# Editing a minibinder against acylphosphatase

The target is acylphosphatase: MQRVQILVSGKVQMVFFRVYTQKFARELSDVSGYVRNLPDGRVEILAEGSKESLAKLVNWAQKKGSPGSRVTKTDVKWNEIKIREYSDFQITY

The starting design is an 86-residue minibinder: EKIYRLNFKLEEFEFEAEFTEEHVDILRKMEKGELSEEQTEKENKKLQELMYNFVKDYLPESQEEQAMDIIAEKLLDLVEEIERQQ

Backbone model:
Amino acid sequence: MQRVQILVSGKVQMVFFRVYTQKFARELSDVSGYVRNLPDGRVEILAEGSKESLAKLVNWAQKKGSPGSRVTKTDVKWNEIKIREYSDFQITY
Amino acid sequence: EKIYRLNFKLEEFEFEAEFTEEHVDILRKMEKGELSEEQTEKENKKLQELMYNFVKDYLPESQEEQAMDIIAEKLLDLVEEIERQQ
Repeated sequence: MQRVQILVSGKVQMVFFRVYTQKFARELSDVSGYVRNLPDGRVEILAEGSKESLAKLVNWAQKKGSPGSRVTKTDVKWNEIKIREYSDFQITY
Repeated sequence: EKIYRLNFKLEEFEFEAEFTEEHVDILRKMEKGELSEEQTEKENKKLQELMYNFVKDYLPESQEEQAMDIIAEKLLDLVEEIERQQ
């Protein structure tokens, strides 16, 4: 089981990015974690699940995002994990 | 004109938002890429301002961001439901 942290840069706040992230992640059957706005203008996504499902989430963040967003950079870090820390996927504050 | 009324709760606060068929259609068009990049940006800002106006008088400032996300989530659910019925 994997954990991925995605730091999303660009026009990504105030464009429903977190809500669309939550909806996409929840449609993946095995993804838990969170998405939140960072004070520096980026969005942080932290997700746990299968490598296949998390790769779909990374690709969505890099290539699609929300309708009004424009992603200019993503910083992606993968870690192997044994135990989930999160029970579902939610927007945090 | 058809109006959709959506009820929201955040902790002990309850509030209501109203969206028209035009708001739903605009969001559908944005999601399908039927608007230009410039039009999508304009409509996004309009929707954000509309949603903020539903919450600014009912919630402490510290909870406005969370309330905006709750409204957005319910609005997106509404759009999906309408699409399934068509």

The site on the target combines a helix carrying R18, V19, Y20, Q22, K23, R26 and E27 with nearby loop and strand residues, among them K11, M14, F16, P67, I91 and Y93. The binder's third helix lies against the target helix, its second meets K11, M14 and F16, and its first reaches Y20 and P67.

All structures and outcomes here are predictions, with no experimental affinity data behind them. Each step edits the template, meaning the best design so far, and is compared with it. The edited residues are always the binder's.

## 1. L47F

Predicted affinity is essentially unchanged by L47F. In the binder's second helix, L47 only grazes target F16, whereas phenylalanine rests against it. Elsewhere, binder N44 gains a hydrogen bond to the backbone of target P67, and binder Q48 loses its bond to the backbone of target M14. These changes may offset one another, and the template stays.

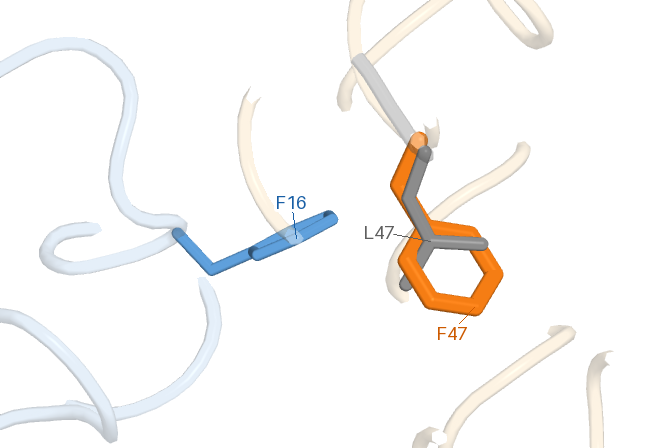
L47F beside target F16, with the old side chain gray, the new one orange and target residues blue. The close-ups each come from a single predicted structure, whose polar contacts are dashed; the text follows the consensus of the predictions, so the two can differ.

## 2. E31Y

E31Y is computed to be strongly unfavorable. From the first helix, E31 both hydrogen-bonds to target Y20 and packs against it. Tyrosine loses the bond and hardly reaches the ring. A carboxylate is a good acceptor for a tyrosine hydroxyl, so losing that pairing is a likely cause. E31 is retained.

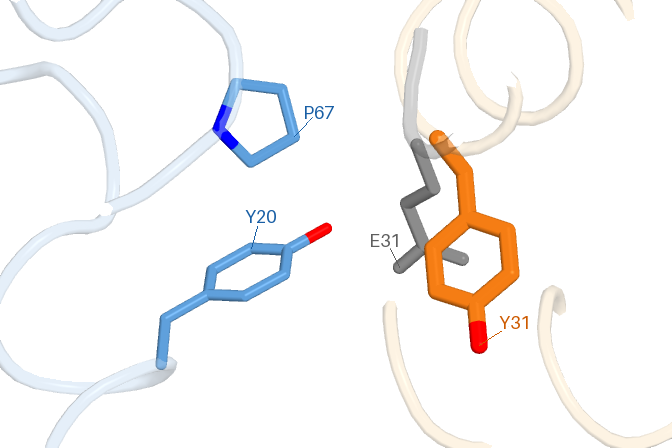
E31Y with target Y20 and P67.

## 3. L47I and L76M

With L47I and L76M, the design is a poorer predicted binder. I47 leans on target F16, and M76, in the third helix, covers target V19, Y20 and K23 as leucine does. However, binder E31 loses its hydrogen bond to target Y20, and binder D77 its salt bridge to target K23. Those losses may explain the decline, but neither edit can be singled out. Both are dropped.

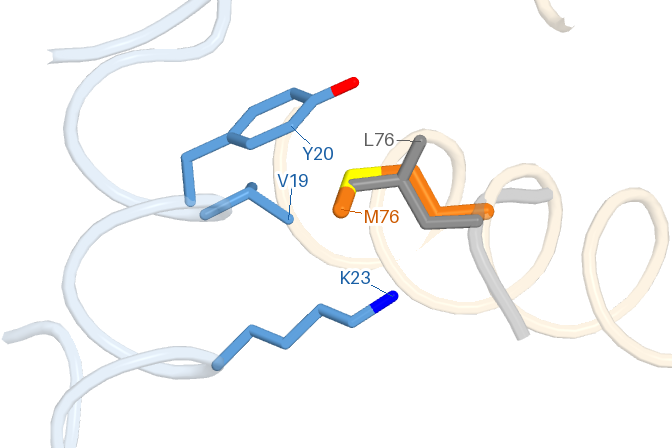
L76M with target V19, Y20 and K23.

## 4. N44D

N44D is predicted to be tolerated. This second-helix residue packs against target F16 as either asparagine or aspartate. The two are nearly the same shape, and the added charge finds no salt-bridge partner. The template keeps N44.

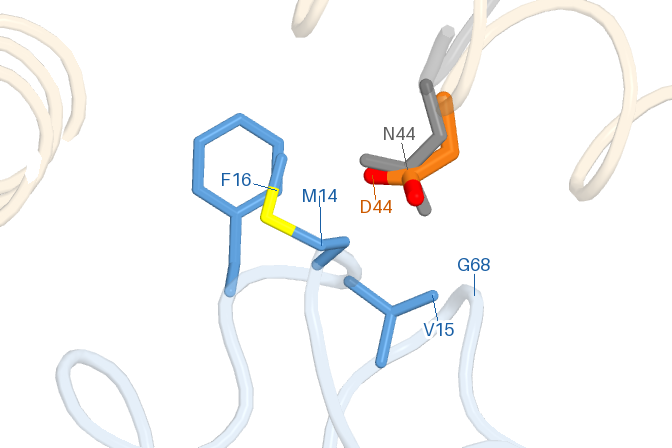
N44D with target M14, V15, F16 and G68.

## 5. Q48N

Q48N comes out level in the prediction. Q48, in the second helix, hydrogen-bonds to the backbone of target M14 and packs against M14 and F16. The shorter asparagine keeps both interactions with M14 but lets go of F16. Binder L47 now meets that ring, perhaps compensating. The edit is not adopted.

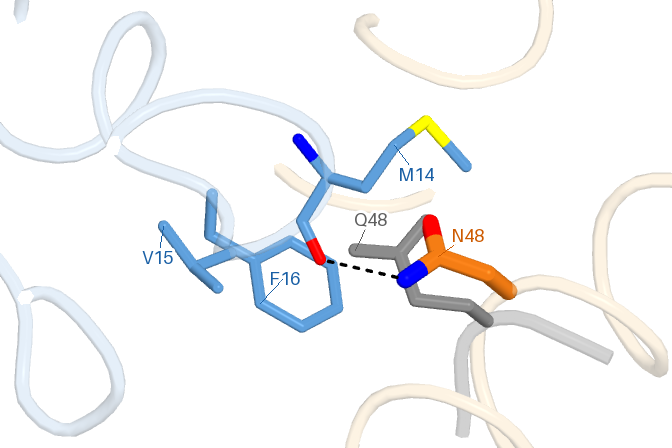
Q48N with target M14, V15 and F16.

## 6. M30W

Predicted affinity is lower with M30W. In the first helix, M30 rests on target P67, and tryptophan extends that contact to F16 and G68. Meanwhile, binder L76 loses touch with target V19. The bulky ring may shift how the helices sit, though the contacts do not settle the cause. M30 stays.

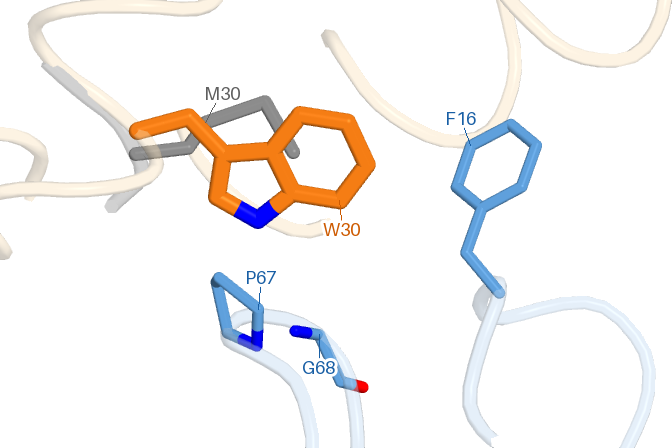
M30W with target F16, P67 and G68.

## 7. D69E and E80A

Together, D69E and E80A come out far behind in the prediction. D69, in the third helix, forms a salt bridge with target R18, hydrogen-bonds to Y93 and packs against V19, I91 and Y93. The longer glutamate keeps the bridge but loses the hydrogen bond and the I91 contact.

Farther along the helix, alanine removes the negative charge that E80 places near target E27, and only brushes target K23. Binder D77 also loses its bridge to K23. A disturbed fit at position 69 is a plausible cause, but E80A may contribute. Neither edit is kept.

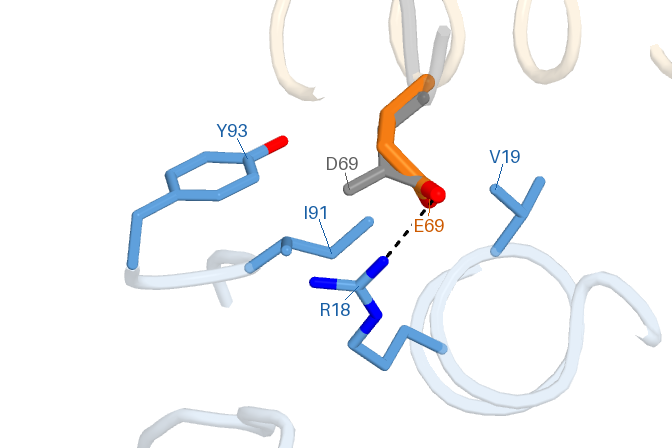
D69E with target R18, V19, I91 and Y93.

## 8. Q48R

Q48R is computed to be favorable. Arginine gives up glutamine's hydrogen bond to the backbone of target M14 but still packs against M14 and F16. Its long aliphatic stem and flat guanidinium group may suit these sulfur-containing and aromatic side chains.

Binder N44 also gains a bond to the backbone of target P67, and binder L47 meets target F16. Both contacts appear in step 7 too, so they do not guarantee a gain. The design with R48 becomes the template.

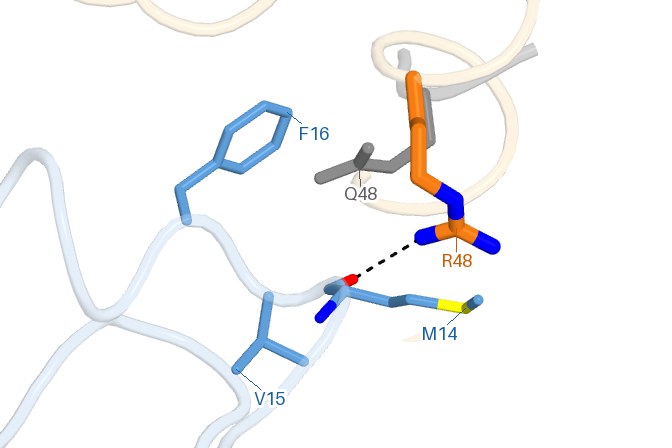
Q48R with target M14, V15 and F16.

## 9. E41A and R48T

The combination of E41A and R48T is predicted to be damaging. In the second helix, alanine cannot make the salt bridge that E41 forms with target K11. The short threonine scarcely reaches target M14 and F16, and binder L47 also comes away from F16. Either the lost charge pair or the lost packing could be responsible. The template keeps E41 and R48.

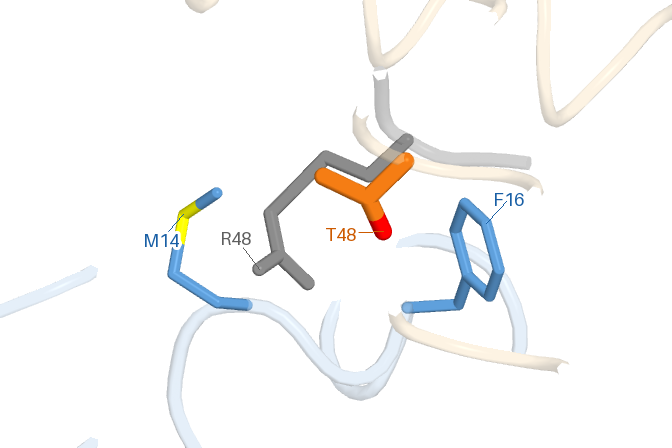
R48T with target M14 and F16.

## 10. E65V

E65V makes little difference to predicted affinity. In the third helix, E65 forms a salt bridge with target R18, hydrogen-bonds to N37 and packs against R18 and Y93. Valine keeps only the Y93 contact. The polar interactions thus seem dispensable, perhaps because binder D69 also pairs with R18. The template is unchanged.

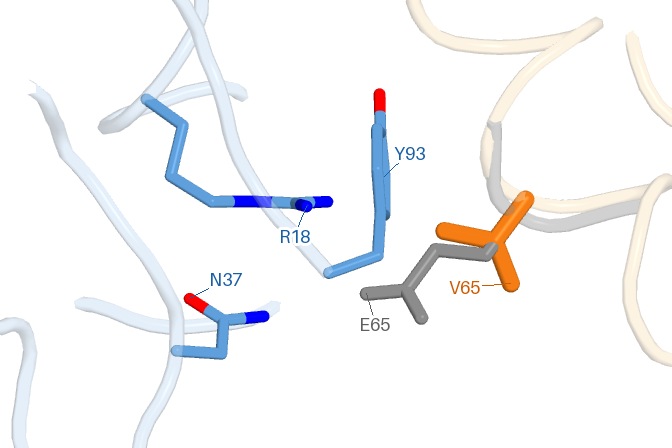
E65V with target R18, N37 and Y93.

## 11. E41D and E65M

The design carrying E41D and E65M is about as good a predicted binder as the template. Aspartate is shorter than glutamate but preserves the salt bridge to target K11. Methionine packs against target R18 and Y93 without glutamate's salt bridge or hydrogen bond, in keeping with the tolerance seen for valine. The pair is not carried forward.

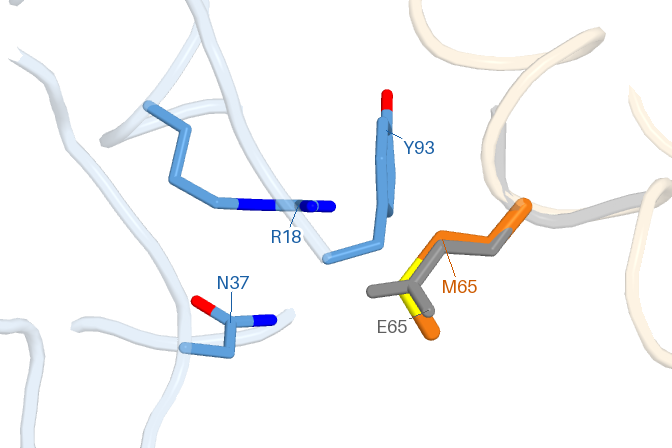
E65M with target R18, N37 and Y93.

## 12. L47R and Q66M

L47R with Q66M is computed to be neutral. Arginine lies against target F16, as leucine does in this template. In the third helix, methionine takes over glutamine's contact with target Y93. Preserving the packing may matter more than polarity at these positions. The template stays.

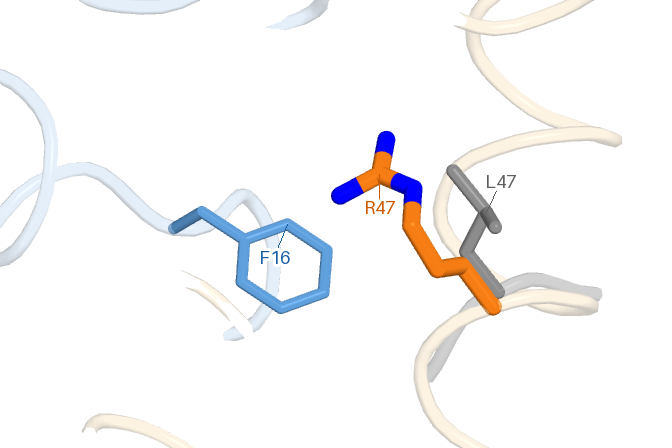
L47R beside target F16.

## 13. Q66H

Predicted affinity holds steady with Q66H. Histidine packs against target Y93 just as glutamine does, and setting one ring against another brings no evident benefit. Position 66 appears to accept varied side chains, and Q66 remains.

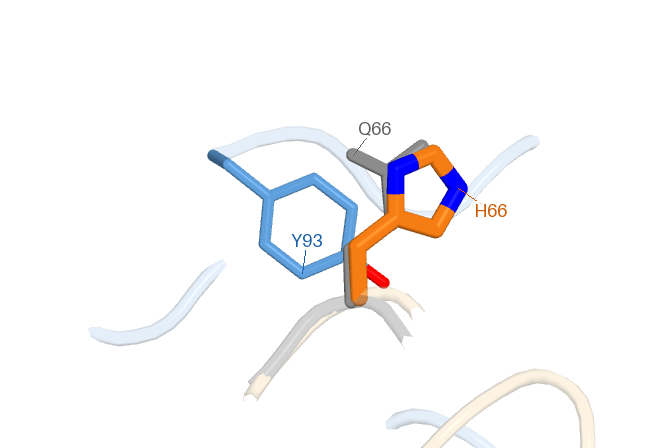
Q66H beside target Y93.

## 14. E31Y and E65W

E31Y with E65W gives a much poorer predicted binder. This time Y31 packs against target Y20, but the hydrogen bond is again missing. W65 abandons target R18, N37 and Y93 for M14, and binder M30 loses contact with target P67. E31Y alone causes a large predicted drop in step 2, so it could account for this one, leaving the effect of tryptophan uncertain. Both edits are discarded.

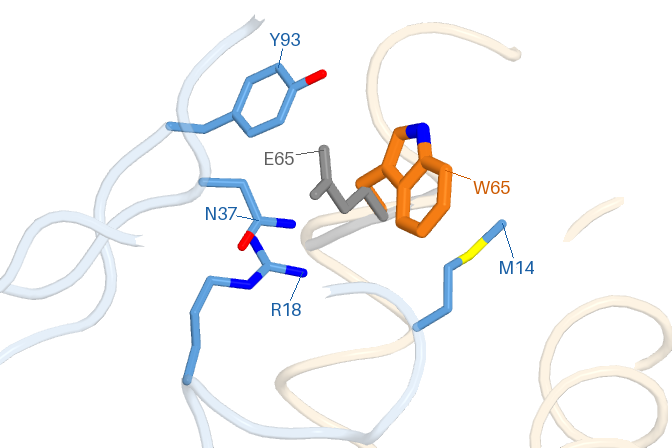
E65W with target M14, R18, N37 and Y93.

## 15. E41D and L76I

E41D and L76I together come out ahead in the prediction. Where E41 pairs only with target K11, D41 forms salt bridges with both K11 and R70. In this template L76 packs only against target Y20, while the differently branched isoleucine reaches V19, Y20 and K23.

The surroundings adjust too. Binder E37 meets target R70, and binder E31 meets target P67. Binder N44 moves its hydrogen bond from the backbone of target P67 to that of M14 and leaves F16, while binder T40 eases away from P67.

Broader charge pairing and fuller packing could both help. E41D gives no gain alongside E65M in step 11, but neither of the present edits is tested alone, so the credit belongs to the pair. Both enter the template.

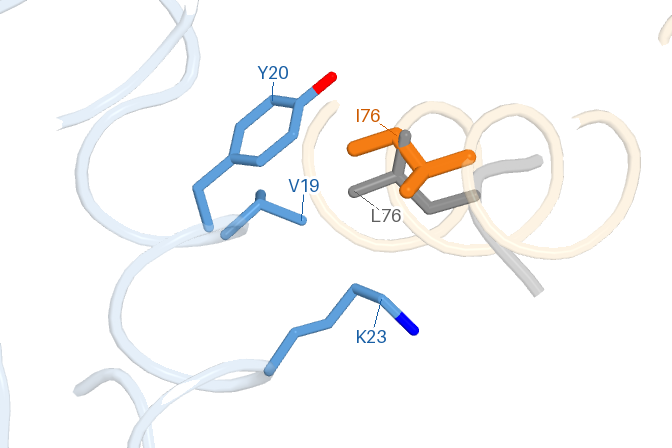
L76I with target V19, Y20 and K23.

## 16. T40V

T40V is predicted to be tolerated. This second-helix position only skims target P67 and G68, with either side chain. Exchanging a hydroxyl for a methyl group probably matters little at so light a contact. T40 is retained.

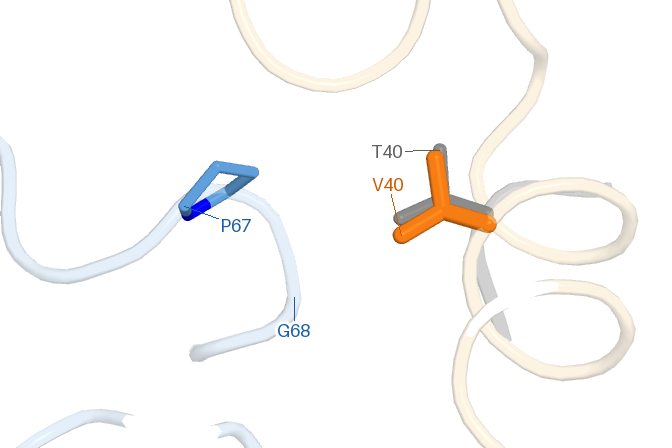
T40V with target P67 and G68.

## 17. E80D

E80D leaves predicted affinity about where it is. In the current template, E80 forms a salt bridge with target K23 but lies near the like-charged target E27. Aspartate keeps the bridge and avoids that close approach. Any relief may be too small to show, or may be offset by shifts such as binder E73 leaving target V19. The template keeps E80.

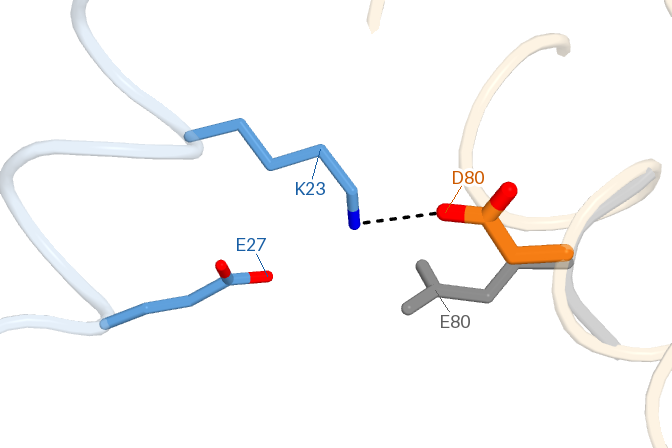
E80D with target K23 and E27.

## 18. N7R and E80D

Combining N7R with E80D comes out even in the prediction. Position 7, in the binder's first strand, makes no lasting contact with the target as asparagine or arginine. D80 again pairs with target K23 while staying clear of E27, and the result matches that of E80D alone. Neither edit is adopted.

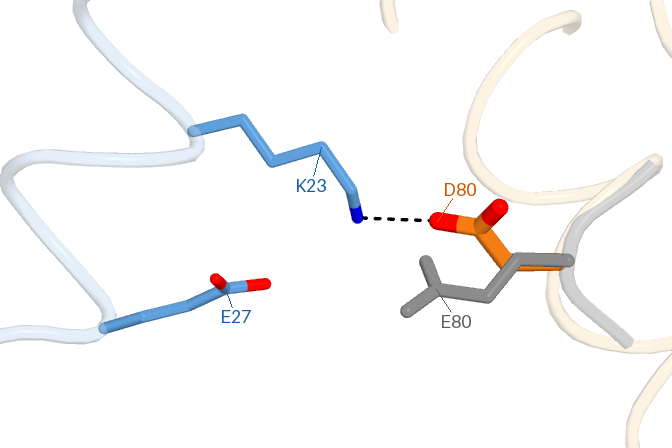
E80D with target K23 and E27.

## 19. N7R and E61P

N7R and E61P are computed to have little joint effect. Neither position holds a stable contact with the target, before or after editing. Proline can disrupt a helix, but position 61 lies near the start of the third helix, where it is usually easier to accommodate. The template stays.

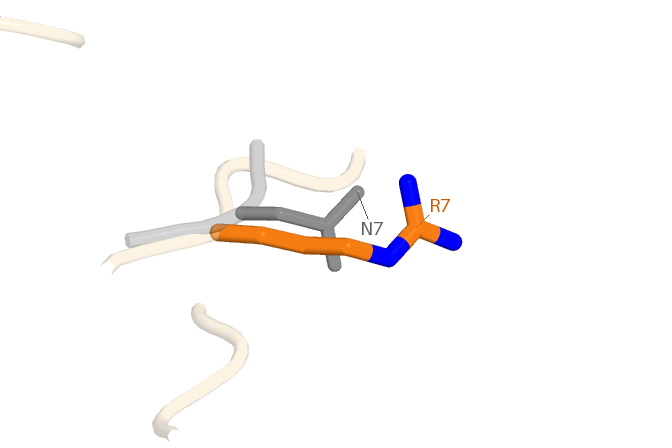
N7R, with no target residue close enough to be drawn.

## The final design

The best design overall comes from step 15 and carries E41D, Q48R and L76I. It is a better predicted binder than the starting design, and its interface is modelled with confidence.

Its sequence is: EKIYRLNFKLEEFEFEAEFTEEHVDILRKMEKGELSEEQTDKENKKLRELMYNFVKDYLPESQEEQAMDIIAEKLIDLVEEIERQQ

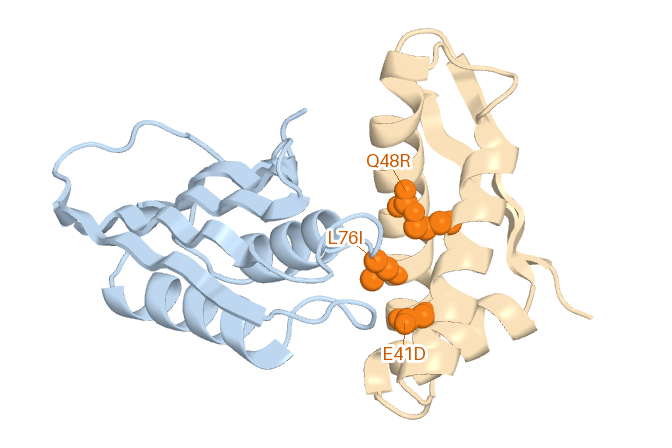
The whole final complex, with the target pale blue, the binder pale orange and the side chains that differ from the start as orange spheres.

## What this target wants from a binder

The predictions favor acidic side chains facing the target's basic residues. Binder E37 and D41 serve the target's K11 and R70 patch, while binder D69 pairs with target R18, E73 with R26, and D77 and E80 with K23. The target's tyrosines also take carboxylates as hydrogen-bond partners: binder E31 for Y20, and the short D69 for Y93. E37, E73 and D77 are never edited, so their importance rests on modelled contacts alone.

Among these polar contacts, the predictions favor close packing. A long arginine at binder position 48 covers target M14 and F16, with binder M51 and A72 also against F16. Isoleucine at 76, favored together with D41, fits against target V19, Y20 and K23. Binder positions 40, 47, 65 and 66 allow some variety, as do 7 and 61 away from the interface.

The clearest edits to avoid are tyrosine at 31 and, with a smaller predicted cost, tryptophan at 30. The predictions also disfavor D69E with E80A, E41A with R48T, and L47I with L76M, though only as pairs. Added aromatic bulk gives no predicted gain at any position tried, so the predictions favor keeping the carboxylate pairings and fitting the packing residues around them.